The binder covers a patch on the chi subunit of gammaproteobacterial DNA polymerase III where a helix, a short stretch of strand and the neighboring loops meet. A tryptophan and a phenylalanine give this surface a hydrophobic center, with acidic side chains on either side.

Target sequence: MMQTQVMFYLLKDDVTDEKEEDTRSAIYHACLQASHFYRQNQRVYIYAKDQQHAEQIDEMLWAFDSDSFVPHNLVGEGPKQGAMVEIGYQAPQGRRPVLINLNSAVPNFANQFQFIVDFVPSDETLKQQARERFKTCRQWGFQVDNQAVTVPEEVSK

Starting design, an 85-residue minibinder: SNWTIEELEAKIAEDERIAEELLNIMRKLRKQLEERKAALGGRNIGDDPKLKAIGKAMIEVLAQLYAVFFRFQNKRRMLREARAQ

The two are predicted to dock like this:
């Protein structure tokens, strides 16, 4: 029986004072992770909070890296099999090996995935929510780790 | 052969305009999809001809988005290479 592995990426404090930039930072790094798994030929589900959040993620994924293209669709908008990267806010109908969690809680379907990506934002309120997710993942028996985010080569200049 | 830097910049701008228009079309189709689902009250979603038509249009727009972003990336790579010479 394979144990679900979870990586919590510690988002760097870029000295931004605006709440919207914390949200965009998490979405941006989720897009980097989606691109990474896409390049490894792994199917990804990005788990959003609601339709509006899913649409923000969708739009970022089109625009986040002008040198990289990640085929994706929102659940219900693409072909029956879906793109390699799908974005939704409900339980997925099919199986995918990778979950990228941008929701505030760990979903009850999390154990269906081999690998889960989560994030720890710099804002103290959001960071506390991430600590609760970390605790939940450990309580559910997942193998949980964390690391600081790394800046990709094309972004680091 | 090879496009000049100015030609590449113009072609990239053209692709960006096309992509933005396709994204706007997708936003309109999302609104139509949600409105039709609400009108049906959750019933017969799988067999509704209007939902099927909207879904087909969304798939066609998505295919066009994939094509334009793919060729846009190629042109940006070419521009980067041209500027490095």
């Amino acid at each position: 029986m394979m144990q679900t592995q979870v990586m919590f990426y510690l988002l760097k404090d870029d000295v931004t004072d605006e709440k919207e930039e914390d949200t965009r930072s998490a979405i941006y790094h989720a897009c980097l992770q989606a691109s990474h798994f896409y390049r490894q030929n792994q199917r990804v589900y990005i788990y959003a909070k609601d339709q509006q959040h899913a649409e923000q993620i969708d739009e970022m994924l089109w625009a986040f890296d002008s040198d990289s293209f990640v085929p994706h669709n929102l659940v219900g908008e693409g072909p029956k099999q879906g793109a390699m990267v799908e974005i939704g806010y409900q339980a997925p109908q099919g199986r995918r090996p990778v979950l990228i969690n941008l929701n505030s809680a760990v979903p009850n379907f999390a154990n269906q995935f081999q690998f889960i990506v989560d994030f720890v934002p710099s804002d103290e309120t959001l960071k506390q929510q991430a600590r609760e997710r970390f605790k939940t993942c450990r309580q559910w028996g997942f193998q949980v780790d964390n690391q600081a985010v790394t800046v990709p080569e094309e972004v680091s200049k | 052969s090879n496009w000049t830097i100015e030609e590449l910049e113009a072609k990239i701008a053209e692709d960006e305009r096309i992509a933005e228009e396709l994204l706007n079309i997708m936003r309109k189709l999302r609104k139509q999809l949600e409105e039709r689902k609400a009108a049906l009250g959750g019933r017969n979603i799988g067999d509704d001809p209007k939902l099927k038509a909207i879904g087909k249009a969304m798939i066609e727009v998505l295919a066009q988005l994939y094509a334009v972003f793919f060729r846009f990336q190629n042109k940006r790579r070419m521009l980067r290479e041209a500027r490095a010479q």

Nothing here rests on binding measurements; every structure and outcome is predicted.

At the start, binder residues L23, L62, L65, Y66 and F69 gather around target W62, and the last two also reach the target's own F69. Binder R27, R30 and R80 form salt bridges with the surrounding acidic residues. L23, R27 and R30 lie on the binder's first helix, and the rest on its second. Each round is compared with the parent, meaning the best design so far.

Round 1 is R76F+R80A, and predicted binding is greatly reduced. In the parent, these second-helix arginines face a target loop, R76 hydrogen bonding to target S66 and R80 pairing with target D67. Neither phenylalanine nor alanine can supply such polar interactions, which may be why the variant has no reliable placement on the target. The starting design remains the parent.

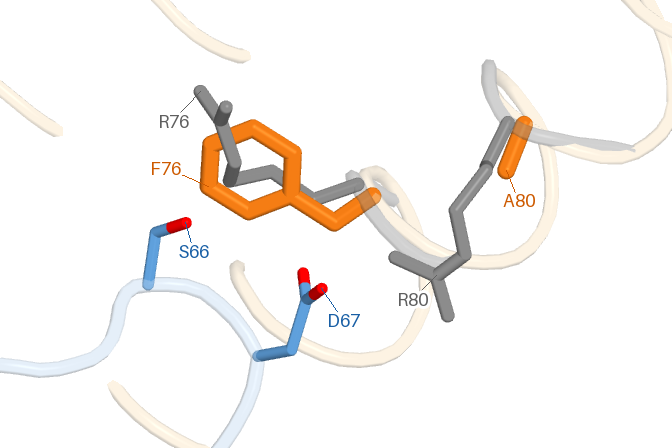
R76F+R80A laid onto the parent's pose near target S66 and D67, with old side chains gray, new ones orange and target residues blue. Dashes in these pictures mark polar contacts in a single prediction; the description keeps to bonds found in a majority of the models.

Round 2, F70A+Q73E, improves predicted binding. Alanine at binder position 70 still touches target F69, so the large ring appears dispensable. Binder Q73 lies against target D67, S68 and F69 and hydrogen bonds to the backbone of D67. The glutamate stays against target S68 and F69 and bonds to the backbone of F69 instead. A carboxylate is a good acceptor for a backbone NH, but either substitution could account for the gain. Both are carried forward.

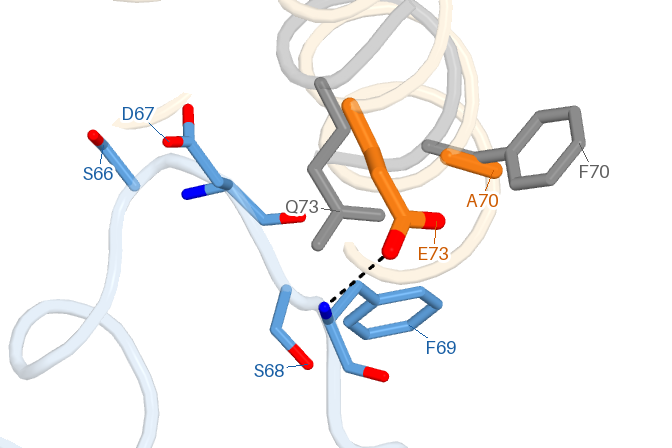
F70A+Q73E beside target S66, D67, S68 and F69.

Round 3 brings F69I+R76Y, which the calculation strongly disfavors. Binder F69 normally rests against target W62 and F69, and in this parent binder R76 forms a salt bridge with target D67. Isoleucine probably cannot span the two rings as well, and tyrosine has no positive charge for the aspartate. No dependable complex emerges, and the two effects cannot be separated.

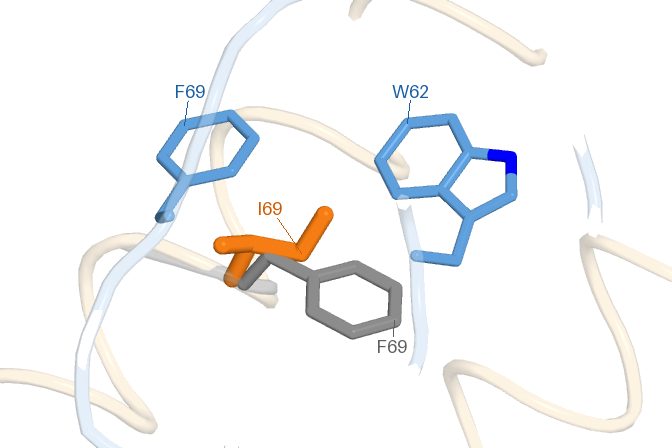
F69I superimposed on the parent's pose, with target W62 and F69.

With F69M+E73D in round 4, predicted affinity is much lower. Methionine keeps binder position 69 hydrophobic but gives up the flat ring that meets target W62 and F69. Aspartate keeps the charge at binder position 73 but is one carbon shorter, and may fall short of the backbone of target F69. These are inferences from the parent, since the variant's binding mode is uncertain.

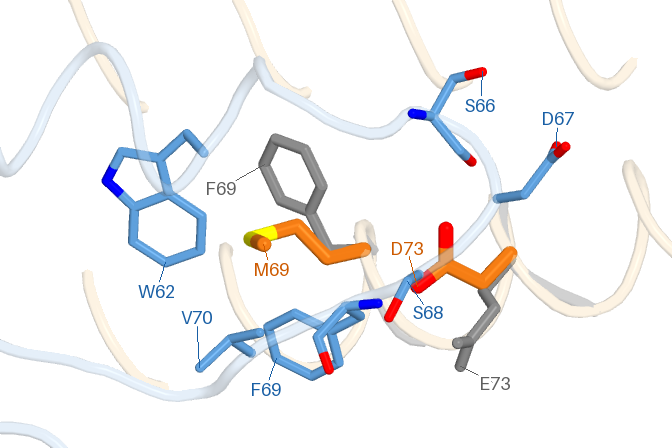
F69M+E73D on the parent's pose, with target W62 and S66 through V70.

Round 5 tries Y66E alone, and predicted binding is sharply reduced. Binder Y66 sits at the heart of the interface, touching target W62, F69, P71 and H72 and hydrogen bonding to the H72 backbone. Glutamate removes the ring and would put a charge into largely nonpolar surroundings, a likely reason why no convincing complex is modelled.

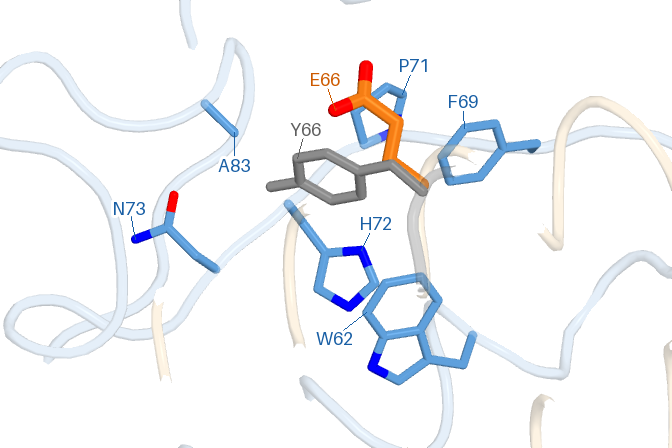
Y66E overlaid on the parent's pose among target W62, F69, P71, H72, N73 and A83.

In round 6, A70L+R76N is heavily disfavored by the calculation. Leucine adds bulk where binder A70 meets target F69, while asparagine is short and neutral and cannot reproduce the salt bridge from binder R76 to target D67. The variant cannot be placed with confidence. Since position 70 accommodates phenylalanine in the starting design, losing the arginine is the likelier cause, though this pair does not prove it.

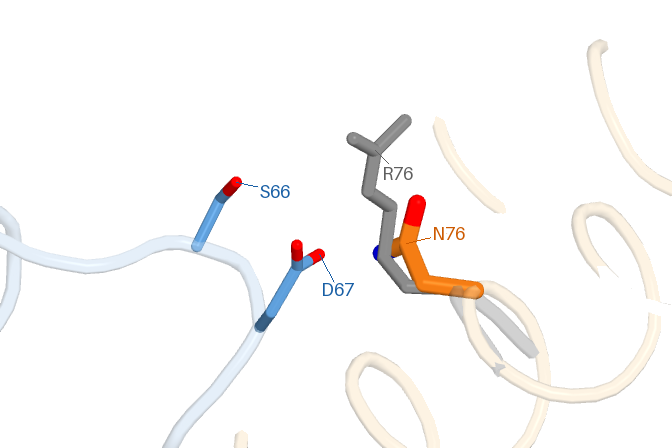
R76N set on the parent's pose next to target S66 and D67.

Round 7 makes the single substitution K75H, and predicted affinity is higher. Neither lysine nor histidine at this second-helix position keeps a steady contact with the target. Nearby, binder E73 gains a salt bridge with target R39 and stops touching target S68. Removing the lysine's charge might influence the glutamate or how the helix sits, but no direct contact explains the result. H75 joins A70 and E73 in the parent.

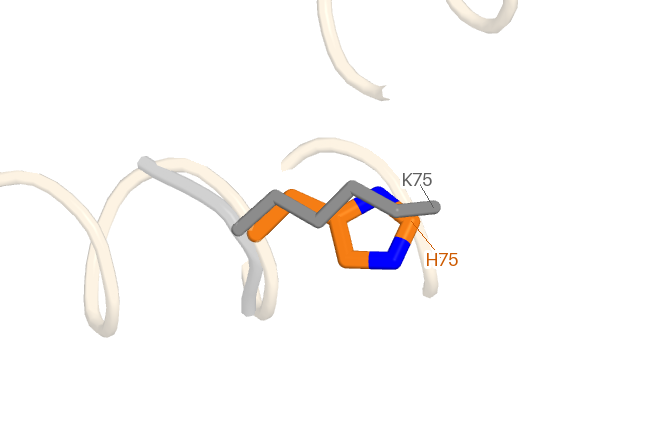
K75H on the binder, with no target residue near enough to be drawn.

Round 8, L65A+Y66P, gives far lower predicted affinity. Alanine shortens the side chain that binder position 65 lays against target W62. Proline removes binder Y66's ring and its hydrogen bond to the target H72 backbone, and, lacking a backbone NH, may also distort the second helix. The variant has no trustworthy bound arrangement.

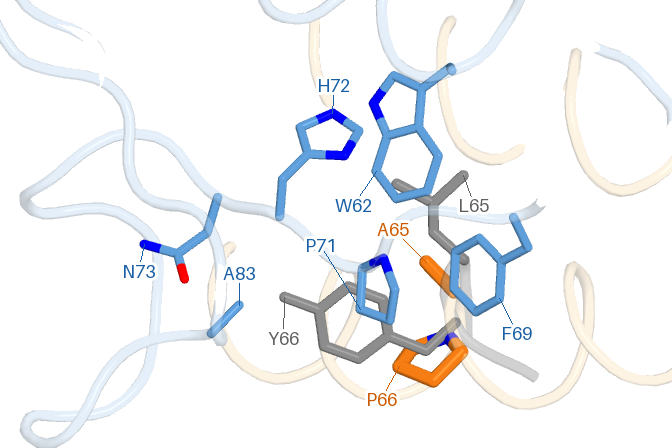
L65A+Y66P mapped onto the parent's pose, facing target W62, F69, P71 and H72.

Round 9 tests Y66P+F72M, and predicted binding is again greatly reduced. Along with the tyrosine, this pair replaces the ring of binder F72, which leans on target S66 in the parent. Once more the binder's position is unresolved. The proline shared with the previous round is the natural suspect, so little can be concluded about methionine at position 72.

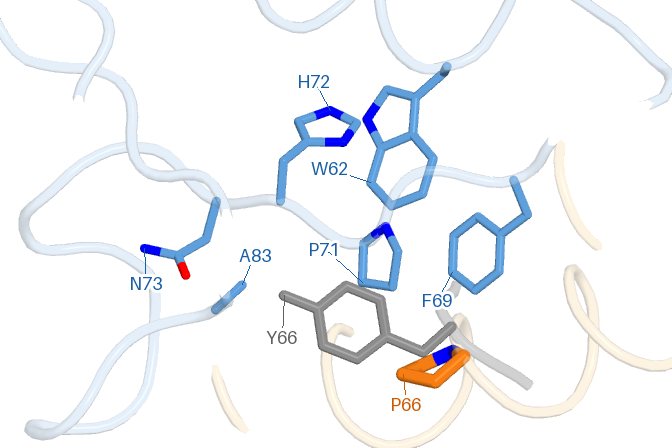
Y66P in the parent's pose, surrounded by target W62, F69, P71, H72, N73 and A83.

The calculation disfavors M58H+F69W in round 10. On the second helix, histidine at position 58 touches target E77 as methionine does. Tryptophan at binder position 69 keeps the contacts with target W62 and F69 and also reaches target A63. The contacts alone do not explain the decline, although the larger ring may fit less comfortably. Touching more of the target is no guarantee of better predicted binding.

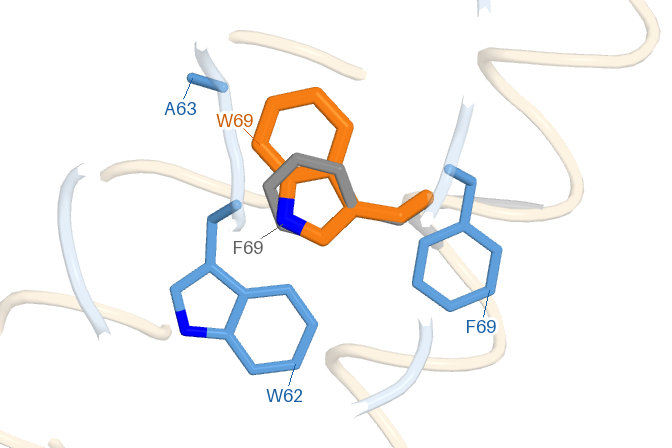
F69W with target W62, A63 and F69.

Round 11 is M58R, which leaves predicted binding essentially unchanged. The arginine still lies against target E77, and adds a salt bridge to it and a hydrogen bond to the backbone of target G76. Meanwhile, binder I59 loses touch with target G78. That loss, or the cost of stripping water from charged groups, may offset the new bonds. The parent keeps M58.

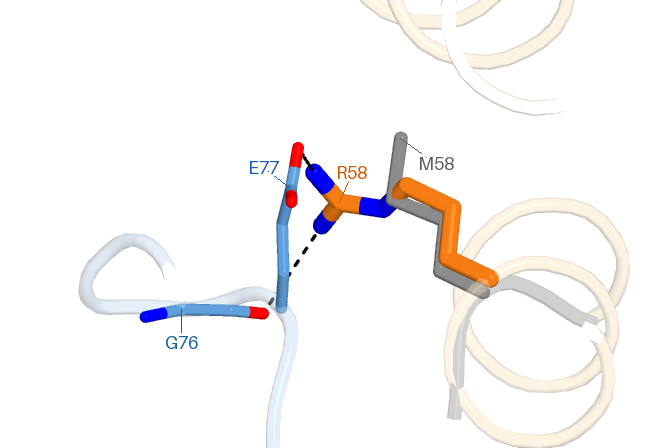
M58R alongside target G76 and E77.

For L23F+R80K in round 12, predicted affinity is much lower. Binder L23 reaches from the first helix to target W62, where phenylalanine may crowd the cluster. Binder R80 both rests on and pairs with target D67, and lysine retains the charge without the reach or flat shape of the guanidinium group. With no reliable complex to inspect, either substitution could be responsible.

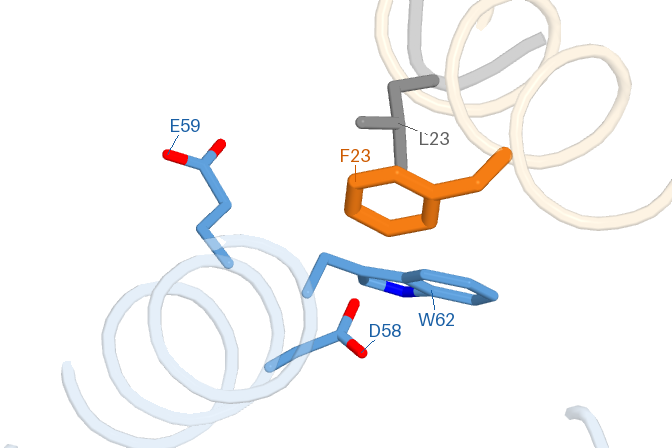
L23F near target D58, E59 and W62.

Round 13 introduces M26Y, and the calculation strongly disfavors it. Binder M26, on the first helix, only grazes target E77, so lost contacts hardly explain why the variant finds no well-defined placement. A rigid, bulky tyrosine might collide with the target loop or disturb the packing between the binder's helices.

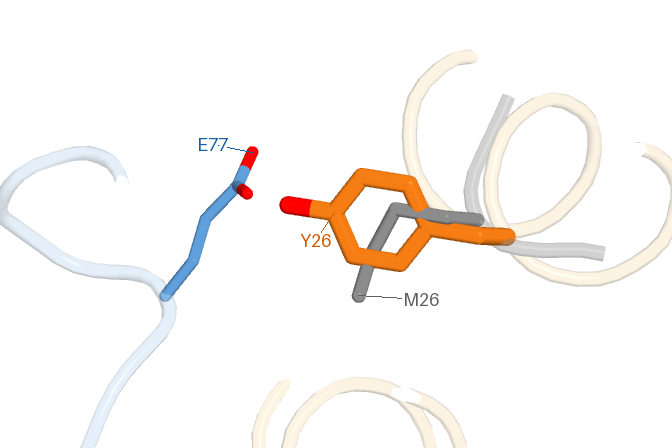
M26Y laid over the parent's pose beside target E77.

Predicted binding is severely reduced by R30H+R76Y in round 14. Binder R30 stretches along target E55, L74 and E77 and forms salt bridges with target D58 and E77. Across the site, binder R76 touches target S66 and pairs with target D67. Replacing them with largely neutral rings would weaken charge pairing on both flanks, which plausibly explains the lack of a dependable complex.

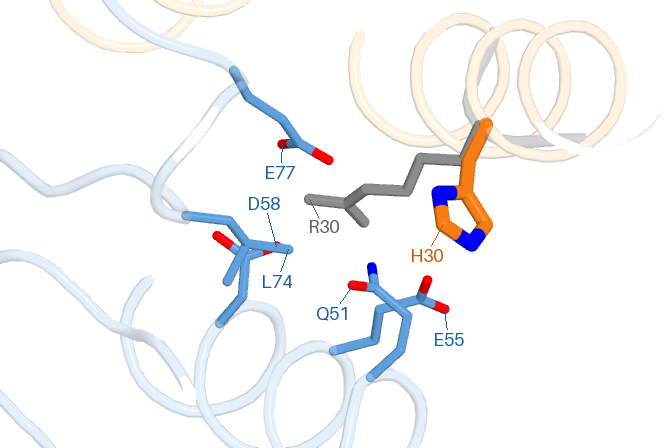
R30H placed on the parent's pose, with target Q51, E55, D58, L74 and E77.

Round 15 tries I59Y, and predicted affinity stays about the same. Binder I59, on the second helix, contacts target G78, and tyrosine extends that contact to target P79, while binder R30 no longer lies against target E77. This edge of the site seems to have room for a ring without rewarding it, and the parent keeps I59.

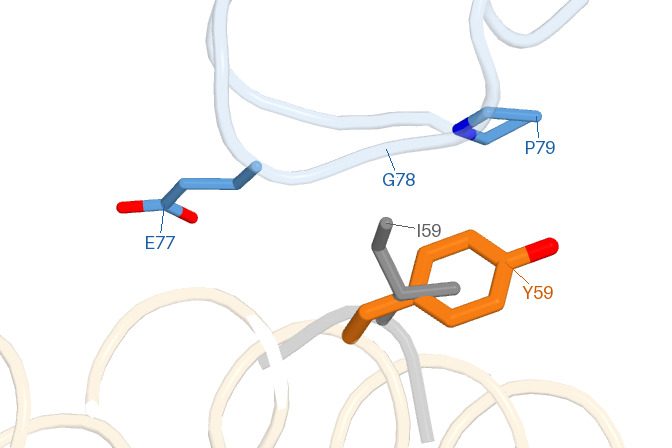
I59Y next to target E77, G78 and P79.

The best design overall is the one from round 7, carrying F70A+Q73E+K75H. Its predicted binding is greatly improved over the start, and its interface is modelled with confidence.

Final sequence: SNWTIEELEAKIAEDERIAEELLNIMRKLRKQLEERKAALGGRNIGDDPKLKAIGKAMIEVLAQLYAVFARFENHRRMLREARAQ

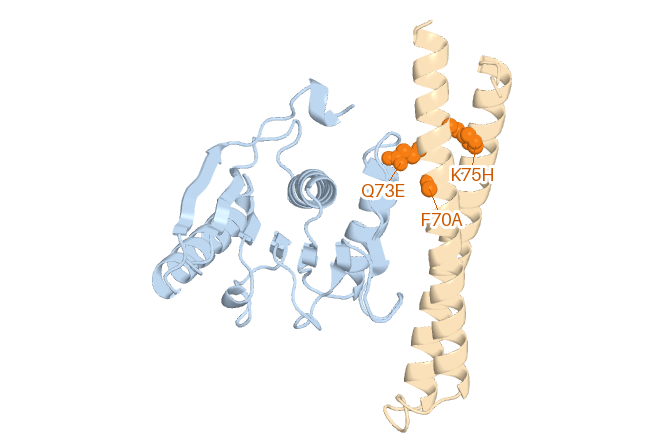
The whole final complex, with the target pale blue, the binder pale orange and the side chains that differ from the start as orange spheres.

Against this target, the predictions favor a closely fitted hydrophobic center around target W62 and F69: leucines at binder positions 23, 62 and 65, phenylalanine at 69, and a tyrosine at 66 that also bonds to the target H72 backbone. Of these, binder Y66 has the most direct support, because replacing it alone sharply lowers predicted affinity. Binder L23, L65 and F69 change only alongside other residues, and the case for L62 rests on its contacts.

Around that center, the favored design meets the target's acids with arginines: binder R27 for target E59, binder R30 for target D58 and E77, and binder R76 and R80 for target D67. Every variant lacking R30, R76 or R80 is strongly disfavored, although each carries a second substitution. The calculation also prefers a small A70 together with E73 on the binder, and histidine over lysine at 75, a combination in which the glutamate reaches target R39.

Binder positions 58 and 59 are more permissive, accepting arginine and tyrosine respectively without a clear predicted gain. The predictions argue against glutamate or proline at binder position 66, tyrosine at 26, and combinations that replace the binder's F69 or strip away its flanking arginines.